# Designing a minibinder against a thioredoxin domain-containing protein

The target is a thioredoxin domain-containing protein from a viral metagenome.

Target sequence: MIPLQTQVQFENLLKPIDENGKPASARVVVYFTASWCGACKRLDFPALLSSTPQDIVWYKCDVDENKYTLGYCGLKSIPSFAVIKNGKFLGKFSSSDTMTVFDTLQETFE

Starting binder: GASIEKLFESEEAREKGLDYLRDILLANKDKKSEEELIEEFADILIFMFDVDPEEFTEEEAKEAIKELLEELNQ

Here is the predicted structure of the unmutated complex.
């Protein structure tokens, strides 16, 4: 997963053209977490990453290192997910259940 | 109160987790009533810290949020 270090980096994911003049990634998921998050430890990321479409670009936001992006998305709790397609913010959700995350991503990208 | 300390593996994790809760409470304390904040943030606490409700009840979570709000109002 690519570290998401700033709110500006997240805002750049919401553009049809990236900072280098190339088309935005088709499917992006931003995962919000922290080292102290007990619920985050329930998630099976090896299973999620292997079972979801391989064209999805995954970002990881540590809320202790990047303090503003979670709130910018309208979220308050972790683990949480922001879903982006072709530079458009499609949706957000919070879940610590691996199957719920998988199903919700599938539905949100449809 | 003191029961929330058992939810963390270390003092550092406890300090960071509680600091996070204080920060989001402070950012939201003027947007909703005290009762609404206690209800919402008790649920957030239970979710994020993976609390077993038989070992740490919803009432205890609400009391913990109330105490944090009292600290922020001083």
């Amino acid at each position: 997963m690519i570290p998401l270090q700033t709110q500006v980096q997240f805002e750049n994911l919401l553009k049809p053209i990236d900072e280098n003049g190339k088309p935005a990634s088709a499917r992006v998921v931003v995962y919000f977490t922290a080292s102290w998050c007990g619920a985050c430890k329930r998630l099976d990321f090896p299973a999620l990453l292997s079972s979801t479409p391989q064209d999805i670009v995954w970002y990881k936001c540590d809320v202790d290192e990047n303090k503003y992006t979670l709130g910018y998305c309208g979220l308050k709790s972790i683990p949480s997910f922001a879903v982006i397609k072709n530079g458009k913010f499609l949706g957000k959700f919070s879940s610590s259940d691996t199957m719920t995350v998988f199903d919700t991503l599938q539905e949100t990208f449809e | 109160g003191a029961s929330i300390e058992k939810l963390f593996e270390s003092e550092e994790a406890r300090e960071k987790g509680l600091d996070y809760l204080r920060d989001i409470l402070l950012a939201n304390k003027d947007k909703k009533s005290e009762e609404e904040l206690i209800e919402e943030f008790a649920d957030i606490l239970i979710f994020m810290f993976d609390v077993d409700p038989e070992e740490f009840t919803e009432e205890e979570a609400k009391e913990a949020i109330k105490e944090l709000l009292e600290e922020l109002n001083q």

Nothing was tested at the bench; all structures and effects on binding are model predictions.

## 1. Ala13Asp

Ala13, in the binder's first helix, rested against target Trp36. The variant scored level with the starting design, which remained the template, the best design so far. Asp13 kept that contact and hydrogen-bonded to target Ser35, while binder Phe8 also reached Trp36. The cost of stripping water from a carboxylate may have offset these gains.

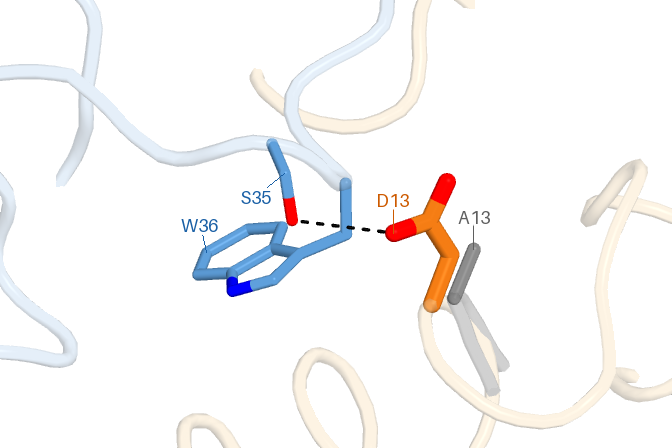
Ala13Asp beside target Ser35 and Trp36, with the old side chain gray, the new one orange and target residues blue. These views use one predicted model apiece and draw its polar contacts as dashes; the text follows the consensus of the predictions, so the two can differ.

## 2. Lys16Trp/Asn28Met/Phe41Glu

Binder Lys16 lay against target Trp36, while Asn28 and the second helix's Phe41 touched target Lys76. This variant underperformed badly in silico, and the model could not place it reliably. Burying a charge at 41 or crowding Trp36 could be responsible, but the changes were not separated.

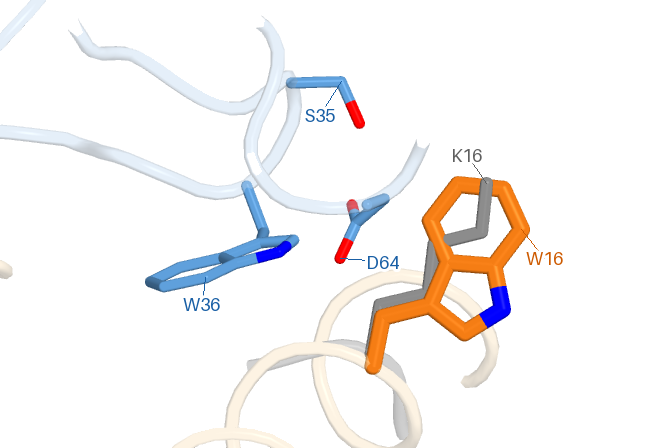
Lys16Trp with target Ser35, Trp36 and Asp64.

## 3. Phe49Tyr

Phe49, at the end of the binder's second helix, contacted target Trp36. By the score, the variant was inferior. Tyr49 still met Trp36, and binder Lys16 gained contact with target Asp64, so the contacts do not explain the drop. Perhaps the added hydroxyl was poorly accommodated.

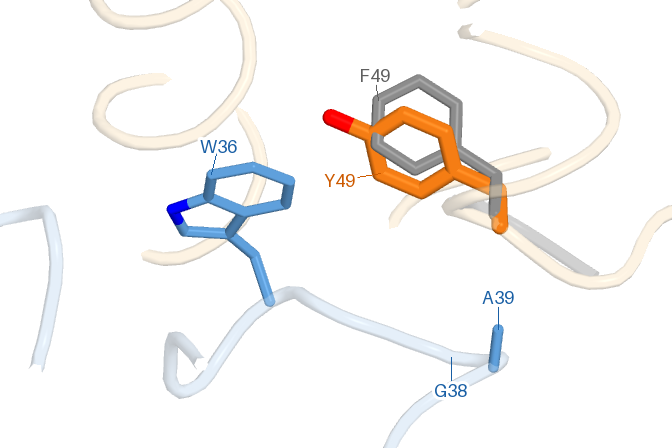
Phe49Tyr with target Trp36, Gly38 and Ala39.

## 4. Gly17Tyr/Asn28Tyr/Phe47Val

In the first helix, Gly17 grazed target Trp36 and Asn28 touched target Lys76. Phe47, in the second, spread across target Ser77, Ile78, Pro79, Ser94 and Ser95. The combination was far inferior by the score and gave no dependable binding mode. Valine may be too small for that patch, or tyrosine too large at 17, though no single change can be blamed.

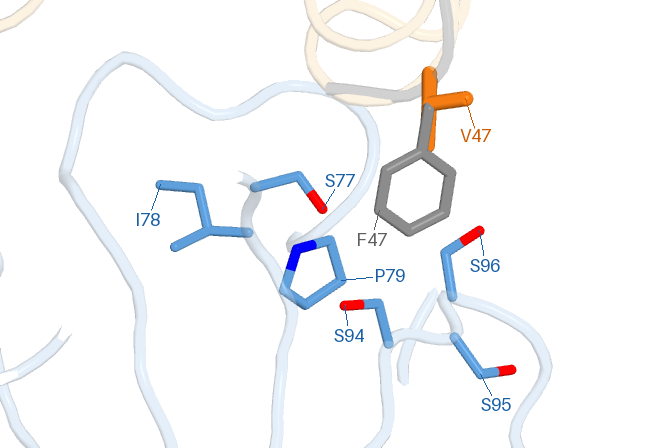
Phe47Val with target Ser77, Ile78, Pro79 and Ser94 to Ser96.

## 5. Ile44Pro

From within the second helix, Ile44 leaned on target Lys76 and Ser77. The variant underperformed heavily in silico. Pro44 still touched Lys76 and made a backbone hydrogen bond to Ser77, but binder Tyr20 lost its bond to the Lys76 backbone. New contacts from binder Asp23 to target Lys67 and from Phe47 to target Ser96 did not compensate. Proline lacks the amide hydrogen a helix needs and probably distorted this one.

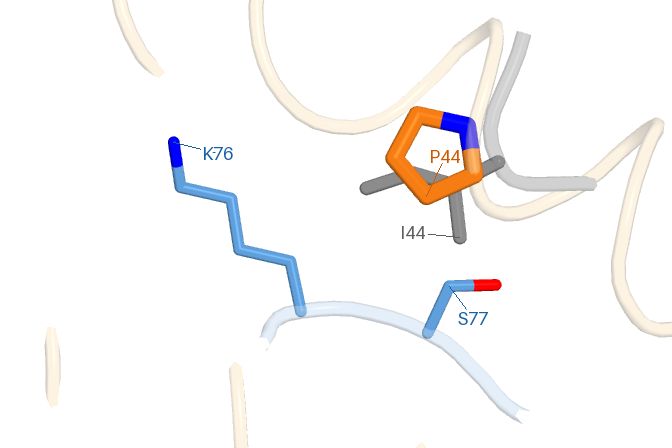
Ile44Pro with target Lys76 and Ser77.

## 6. Glu40Arg

Glu40, also in the second helix, lay against target Lys76 and formed a salt bridge with it. The score put this variant far below the template. Arg40 set a positive charge beside Lys76, and binder Asp50 lost contact with target Gly38. Trading attraction for repulsion was the likely cause, especially with binder Lys32 already nearby.

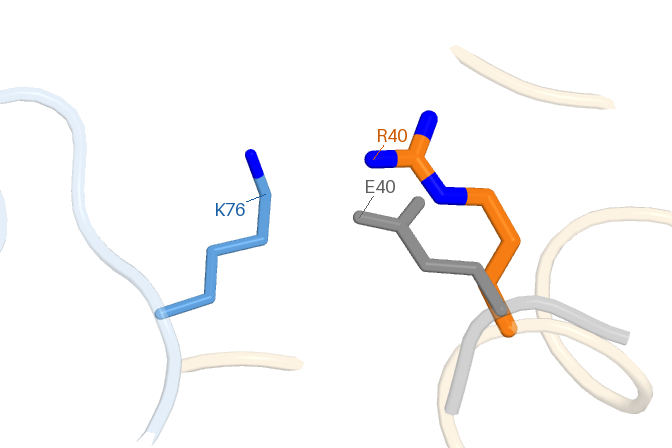
Glu40Arg with target Lys76.

## 7. Gly17Ala

Gly17 in the first helix made only glancing contact with target Trp36. This variant outperformed the template in silico and replaced it.

Ala17 settled against Trp36, and binder Lys16 reached target Asp64. The gain came despite the binder losing Glu9's salt bridge to target Lys41, Ala13's packing on Trp36 and Glu40's packing on Lys76, though Glu40 kept its salt bridge. The methyl group probably filled a small gap by the indole ring, and alanine also favors a helix more than glycine does.

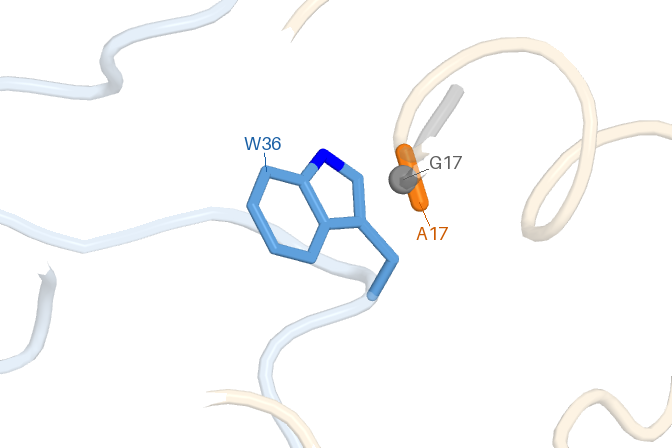
Gly17Ala with target Trp36.

## 8. Asp23Glu/Met48Phe/Asp50Tyr

Binder Asp23 just brushed target Lys67. Met48, in the second helix, contacted target Trp36, Ser77 and Ile78, and its backbone hydrogen-bonded to those of Gly38 and Ala39. Asp50, in the following loop, touched target Gly38 and Ala39 and paired with Arg42.

The variant was far inferior by the score, with no trustworthy placement on the target. A rigid ring may not fit where flexible methionine did, but the other changes could have contributed.

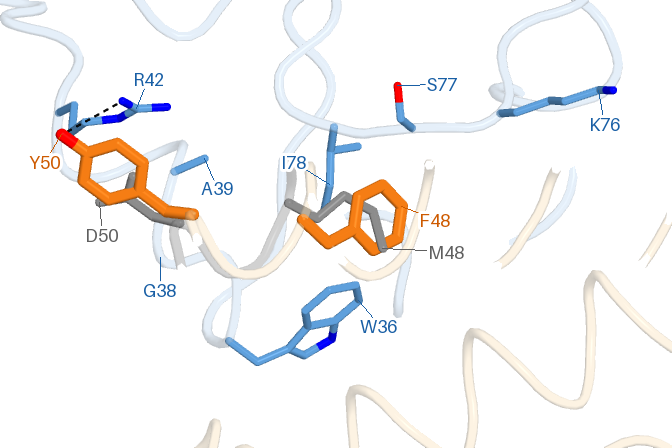
Met48Phe and Asp50Tyr with target Trp36, Gly38, Ala39, Arg42 and Lys76 to Ile78.

## 9. Ala13Asp/Asp19Asn/Phe49Leu

In the template, Ala13 now only skimmed target Trp36, Asp19 had no lasting target contact, and Phe49 sat against Trp36. The variant proved superior by the score and became the template, carrying all three changes forward along with Ala17.

Asp13 hydrogen-bonded to target Ser35 and packed against it and Trp36. Asn19 stayed off the target, and Leu49 only lightly touched Trp36, Gly38 and Ala39. Binder Phe8 gained contact with Trp36 as Lys16 lost it. Ala13Asp alone had made no difference on the starting design, so the gain may have come from the other changes or from the combination.

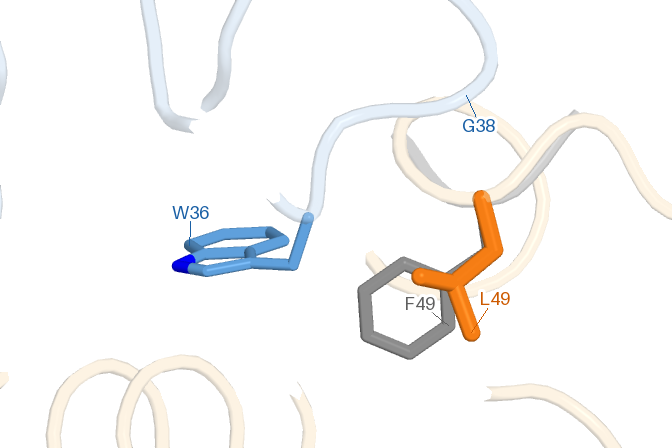
Phe49Leu with target Trp36 and Gly38.

## 10. Phe47Tyr

Binder Phe47 covered target Ser77 to Pro79, Ser94 and Ser95. In silico, the variant ran even with the template, which was kept. Tyr47 held those contacts and added hydrogen bonds to the backbones of Pro79 and Ser95. These may merely have replaced bonds to water.

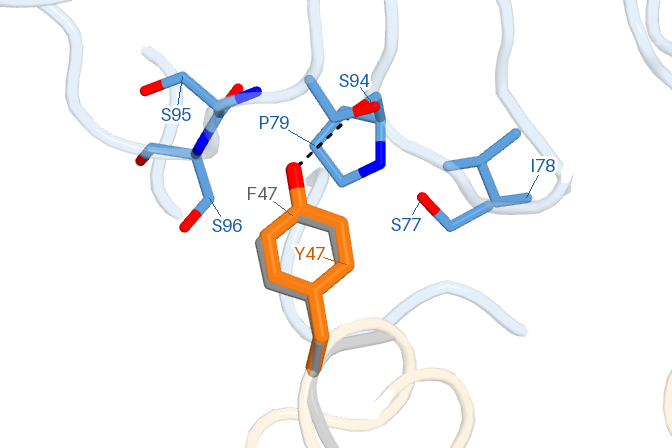
Phe47Tyr with target Ser77 to Pro79 and Ser94 to Ser96.

## 11. Ile24Thr/Lys29Ile/Phe47Tyr

In the first helix, Ile24 touched target Lys76 and Lys29 had no regular partner on the target; Phe47 occupied its patch around target Pro79. The score was essentially unchanged. Thr24 still reached Lys76, Ile29 remained off the interface, and Tyr47 made the same backbone bonds. Position 24 seemed to tolerate a smaller, more polar residue.

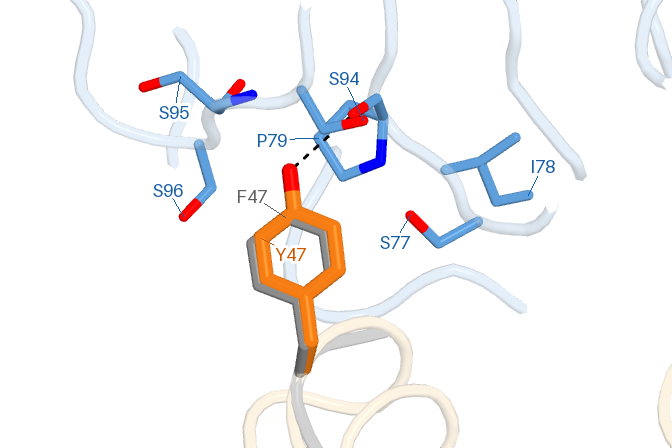
Phe47Tyr with target Ser77 to Pro79 and Ser94 to Ser96.

## 12. Leu7Phe/Phe47Tyr/Phe56Leu

Binder loop residues Leu7 and Phe56 made no persistent target contact, while Phe47 lay over the Pro79 patch. This variant matched the template in silico. Neither new loop residue engaged the target. Tyr47 bonded to the backbone of target Ser96 as well as Pro79 and Ser95, and binder Glu9 regained its salt bridge to target Lys41, without evident benefit.

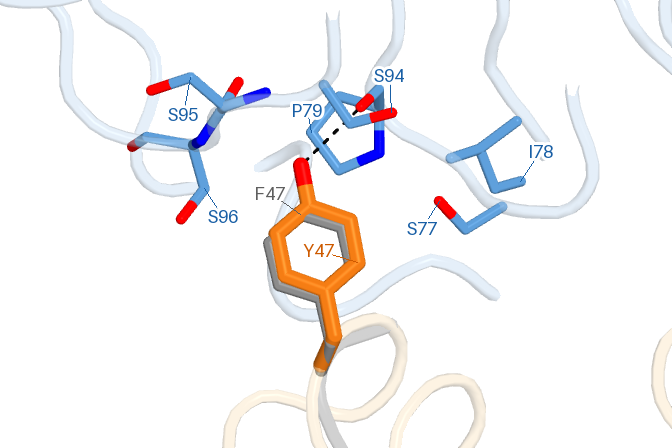
Phe47Tyr with target Ser77 to Pro79 and Ser94 to Ser96.

## 13. Asn28Glu

Asn28 in the first helix had only marginal contact with target Lys76. The variant was neither superior nor inferior by the score. Glu28 formed a salt bridge with Lys76 and Glu9 paired with target Lys41, but binder Ile44 lost contact with Lys76. With Glu40 already serving that lysine, a second acid may have had little to add.

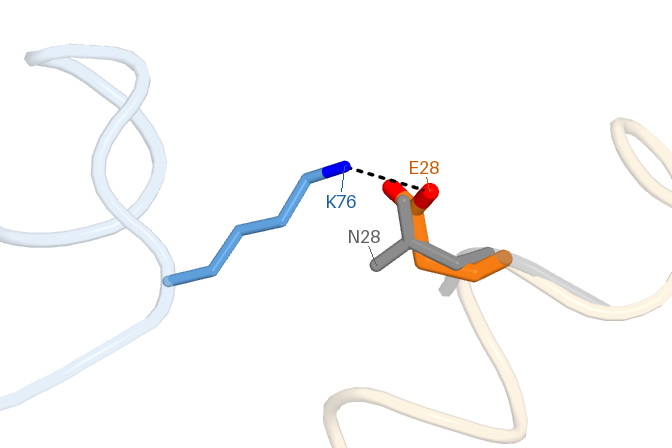
Asn28Glu with target Lys76.

## 14. Asp50Gly

Binder Asp50 rested on target Gly38, Ala39 and Arg42, forming a salt bridge with the arginine. Removing its side chain left the score about where it was. Gly50 made a backbone hydrogen bond to Arg42 instead, and Glu9 again paired with target Lys41. Either these compensated or the original bridge was worth little.

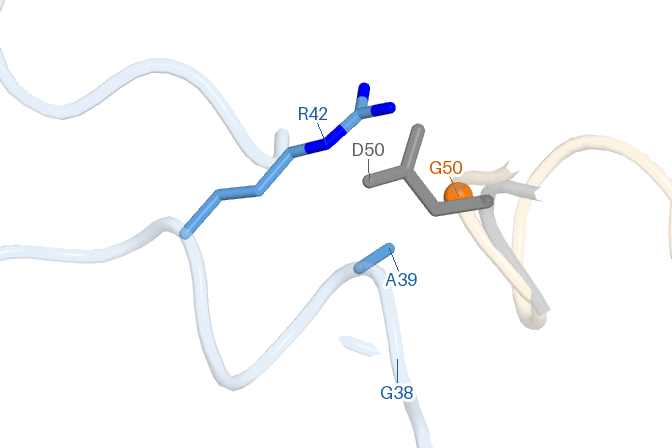
Asp50Gly with target Gly38, Ala39 and Arg42.

## 15. Asn28Glu/Asp50Gly/Ala64Val

Binder Asn28 grazed target Lys76, Asp50 paired with target Arg42, and Ala64 in the third helix lay away from the interface. The result in silico was a tie with the template. Glu28 and Gly50 repeated their individual interactions, and Val64 found no partner. Binder Glu9 reached target Lys41 and Lys16 returned to Trp36, but combining the two neutral changes revealed no hidden advantage.

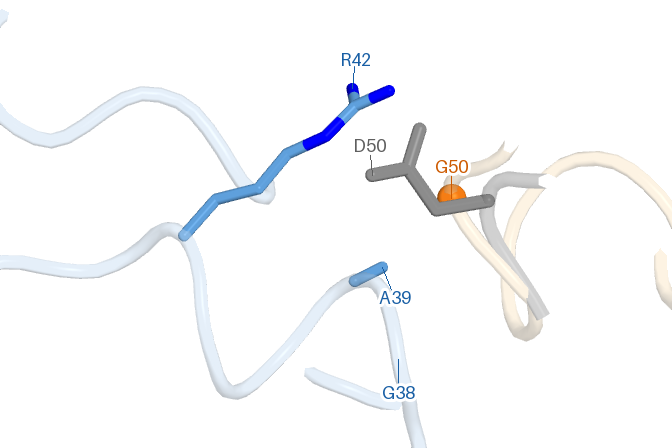
Asp50Gly with target Gly38, Ala39 and Arg42.

## 16. Lys6Arg

Lys6, in the binder's N-terminal loop, had no stable contact with the target. The variant scored on a par with the template. Arg6 made none either, as might be expected for a swap that preserves charge away from the interface.

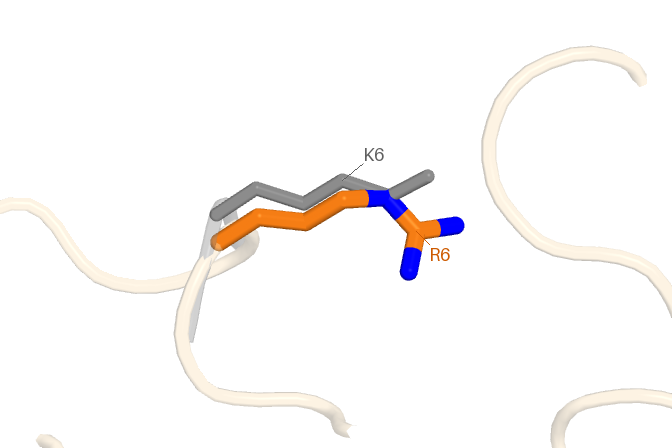
Lys6Arg, with no target residue near enough to draw.

## 17. Phe8Leu

Phe8, in the same loop, lay against target Trp36. The score hardly moved. Leu8 kept the contact, suggesting that a nonpolar side chain suffices here without an aromatic ring.

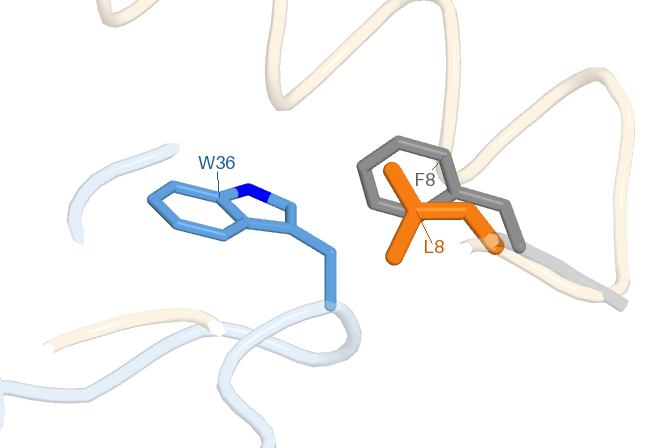
Phe8Leu with target Trp36.

## 18. Ile24Thr/Asn28Glu/Phe47Tyr

Binder Ile24 touched target Lys76, Asn28 brushed it, and Phe47 covered the Pro79 patch. In silico, this variant was comparable to the template. Thr24 and Glu28 both met Lys76, the latter with a salt bridge, and Tyr47 bonded to the Pro79 and Ser95 backbones. Binder Lys16 regained target Trp36 while Ile44 lost Lys76. Extra polar bonds again seemed to buy little.

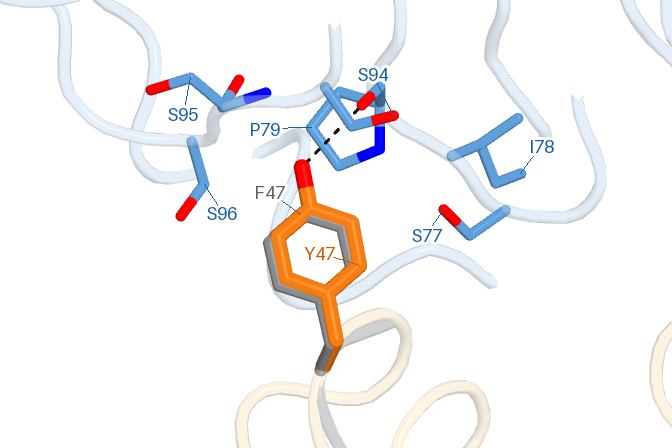
Phe47Tyr with target Ser77 to Pro79 and Ser94 to Ser96.

## 19. Tyr20Glu

Tyr20 extended from the first helix onto target Trp36, Val63 and Leu70 and hydrogen-bonded to the Lys76 backbone. The variant underperformed severely in silico, and no credible complex was predicted. Glutamate probably failed to replace the ring's packing while bringing a charge into a hydrophobic patch near target Asp64.

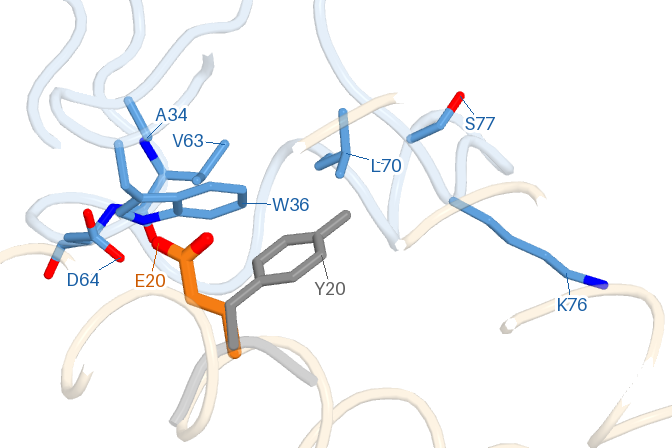
Tyr20Glu laid onto the earlier design's pose, with target Ala34, Trp36, Val63, Asp64, Leu70, Lys76 and Ser77.

## The best design and what the target wants

The best design was variant 9, carrying Ala13Asp/Gly17Ala/Asp19Asn/Phe49Leu relative to the start. It was superior to the starting binder by the score, and its interface was predicted with confidence.

Final binder: GASIEKLFESEEDREKALNYLRDILLANKDKKSEEELIEEFADILIFMLDVDPEEFTEEEAKEAIKELLEELNQ

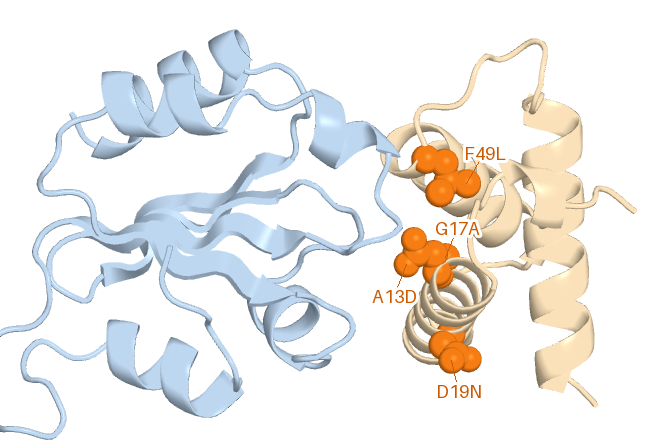
The final complex, with the target pale blue, the binder pale orange and side chains that differ from the start as orange spheres.

The predictions favor close nonpolar packing around target Trp36. Binder position 17 did better with alanine than glycine, and position 20 appears to need a large ring such as tyrosine, which also reaches target Val63 and Leu70. Position 8 accepted phenylalanine or leucine. Leu49 and Asp13, the latter bonded to target Ser35, belong to the best design, though neither was shown to help alone.

Along target Ser77 to Pro79, the predictions support an unbroken second helix bearing Ile44, phenylalanine or tyrosine at 47, and Met48 with its backbone bonds to target Gly38 and Ala39. The case for Met48, and against a small residue at 47, rests on contacts and on variants with several changes. Target Lys76 favors an acid at binder position 40, while a second at 28 added nothing clear, and position 50 tolerated aspartate or glycine beside target Arg42.

The modelling argues against an acid at 20, a positive charge at 40, proline at 44 and tyrosine at 49. Additional hydrogen bonds and salt bridges did not by themselves improve predicted binding.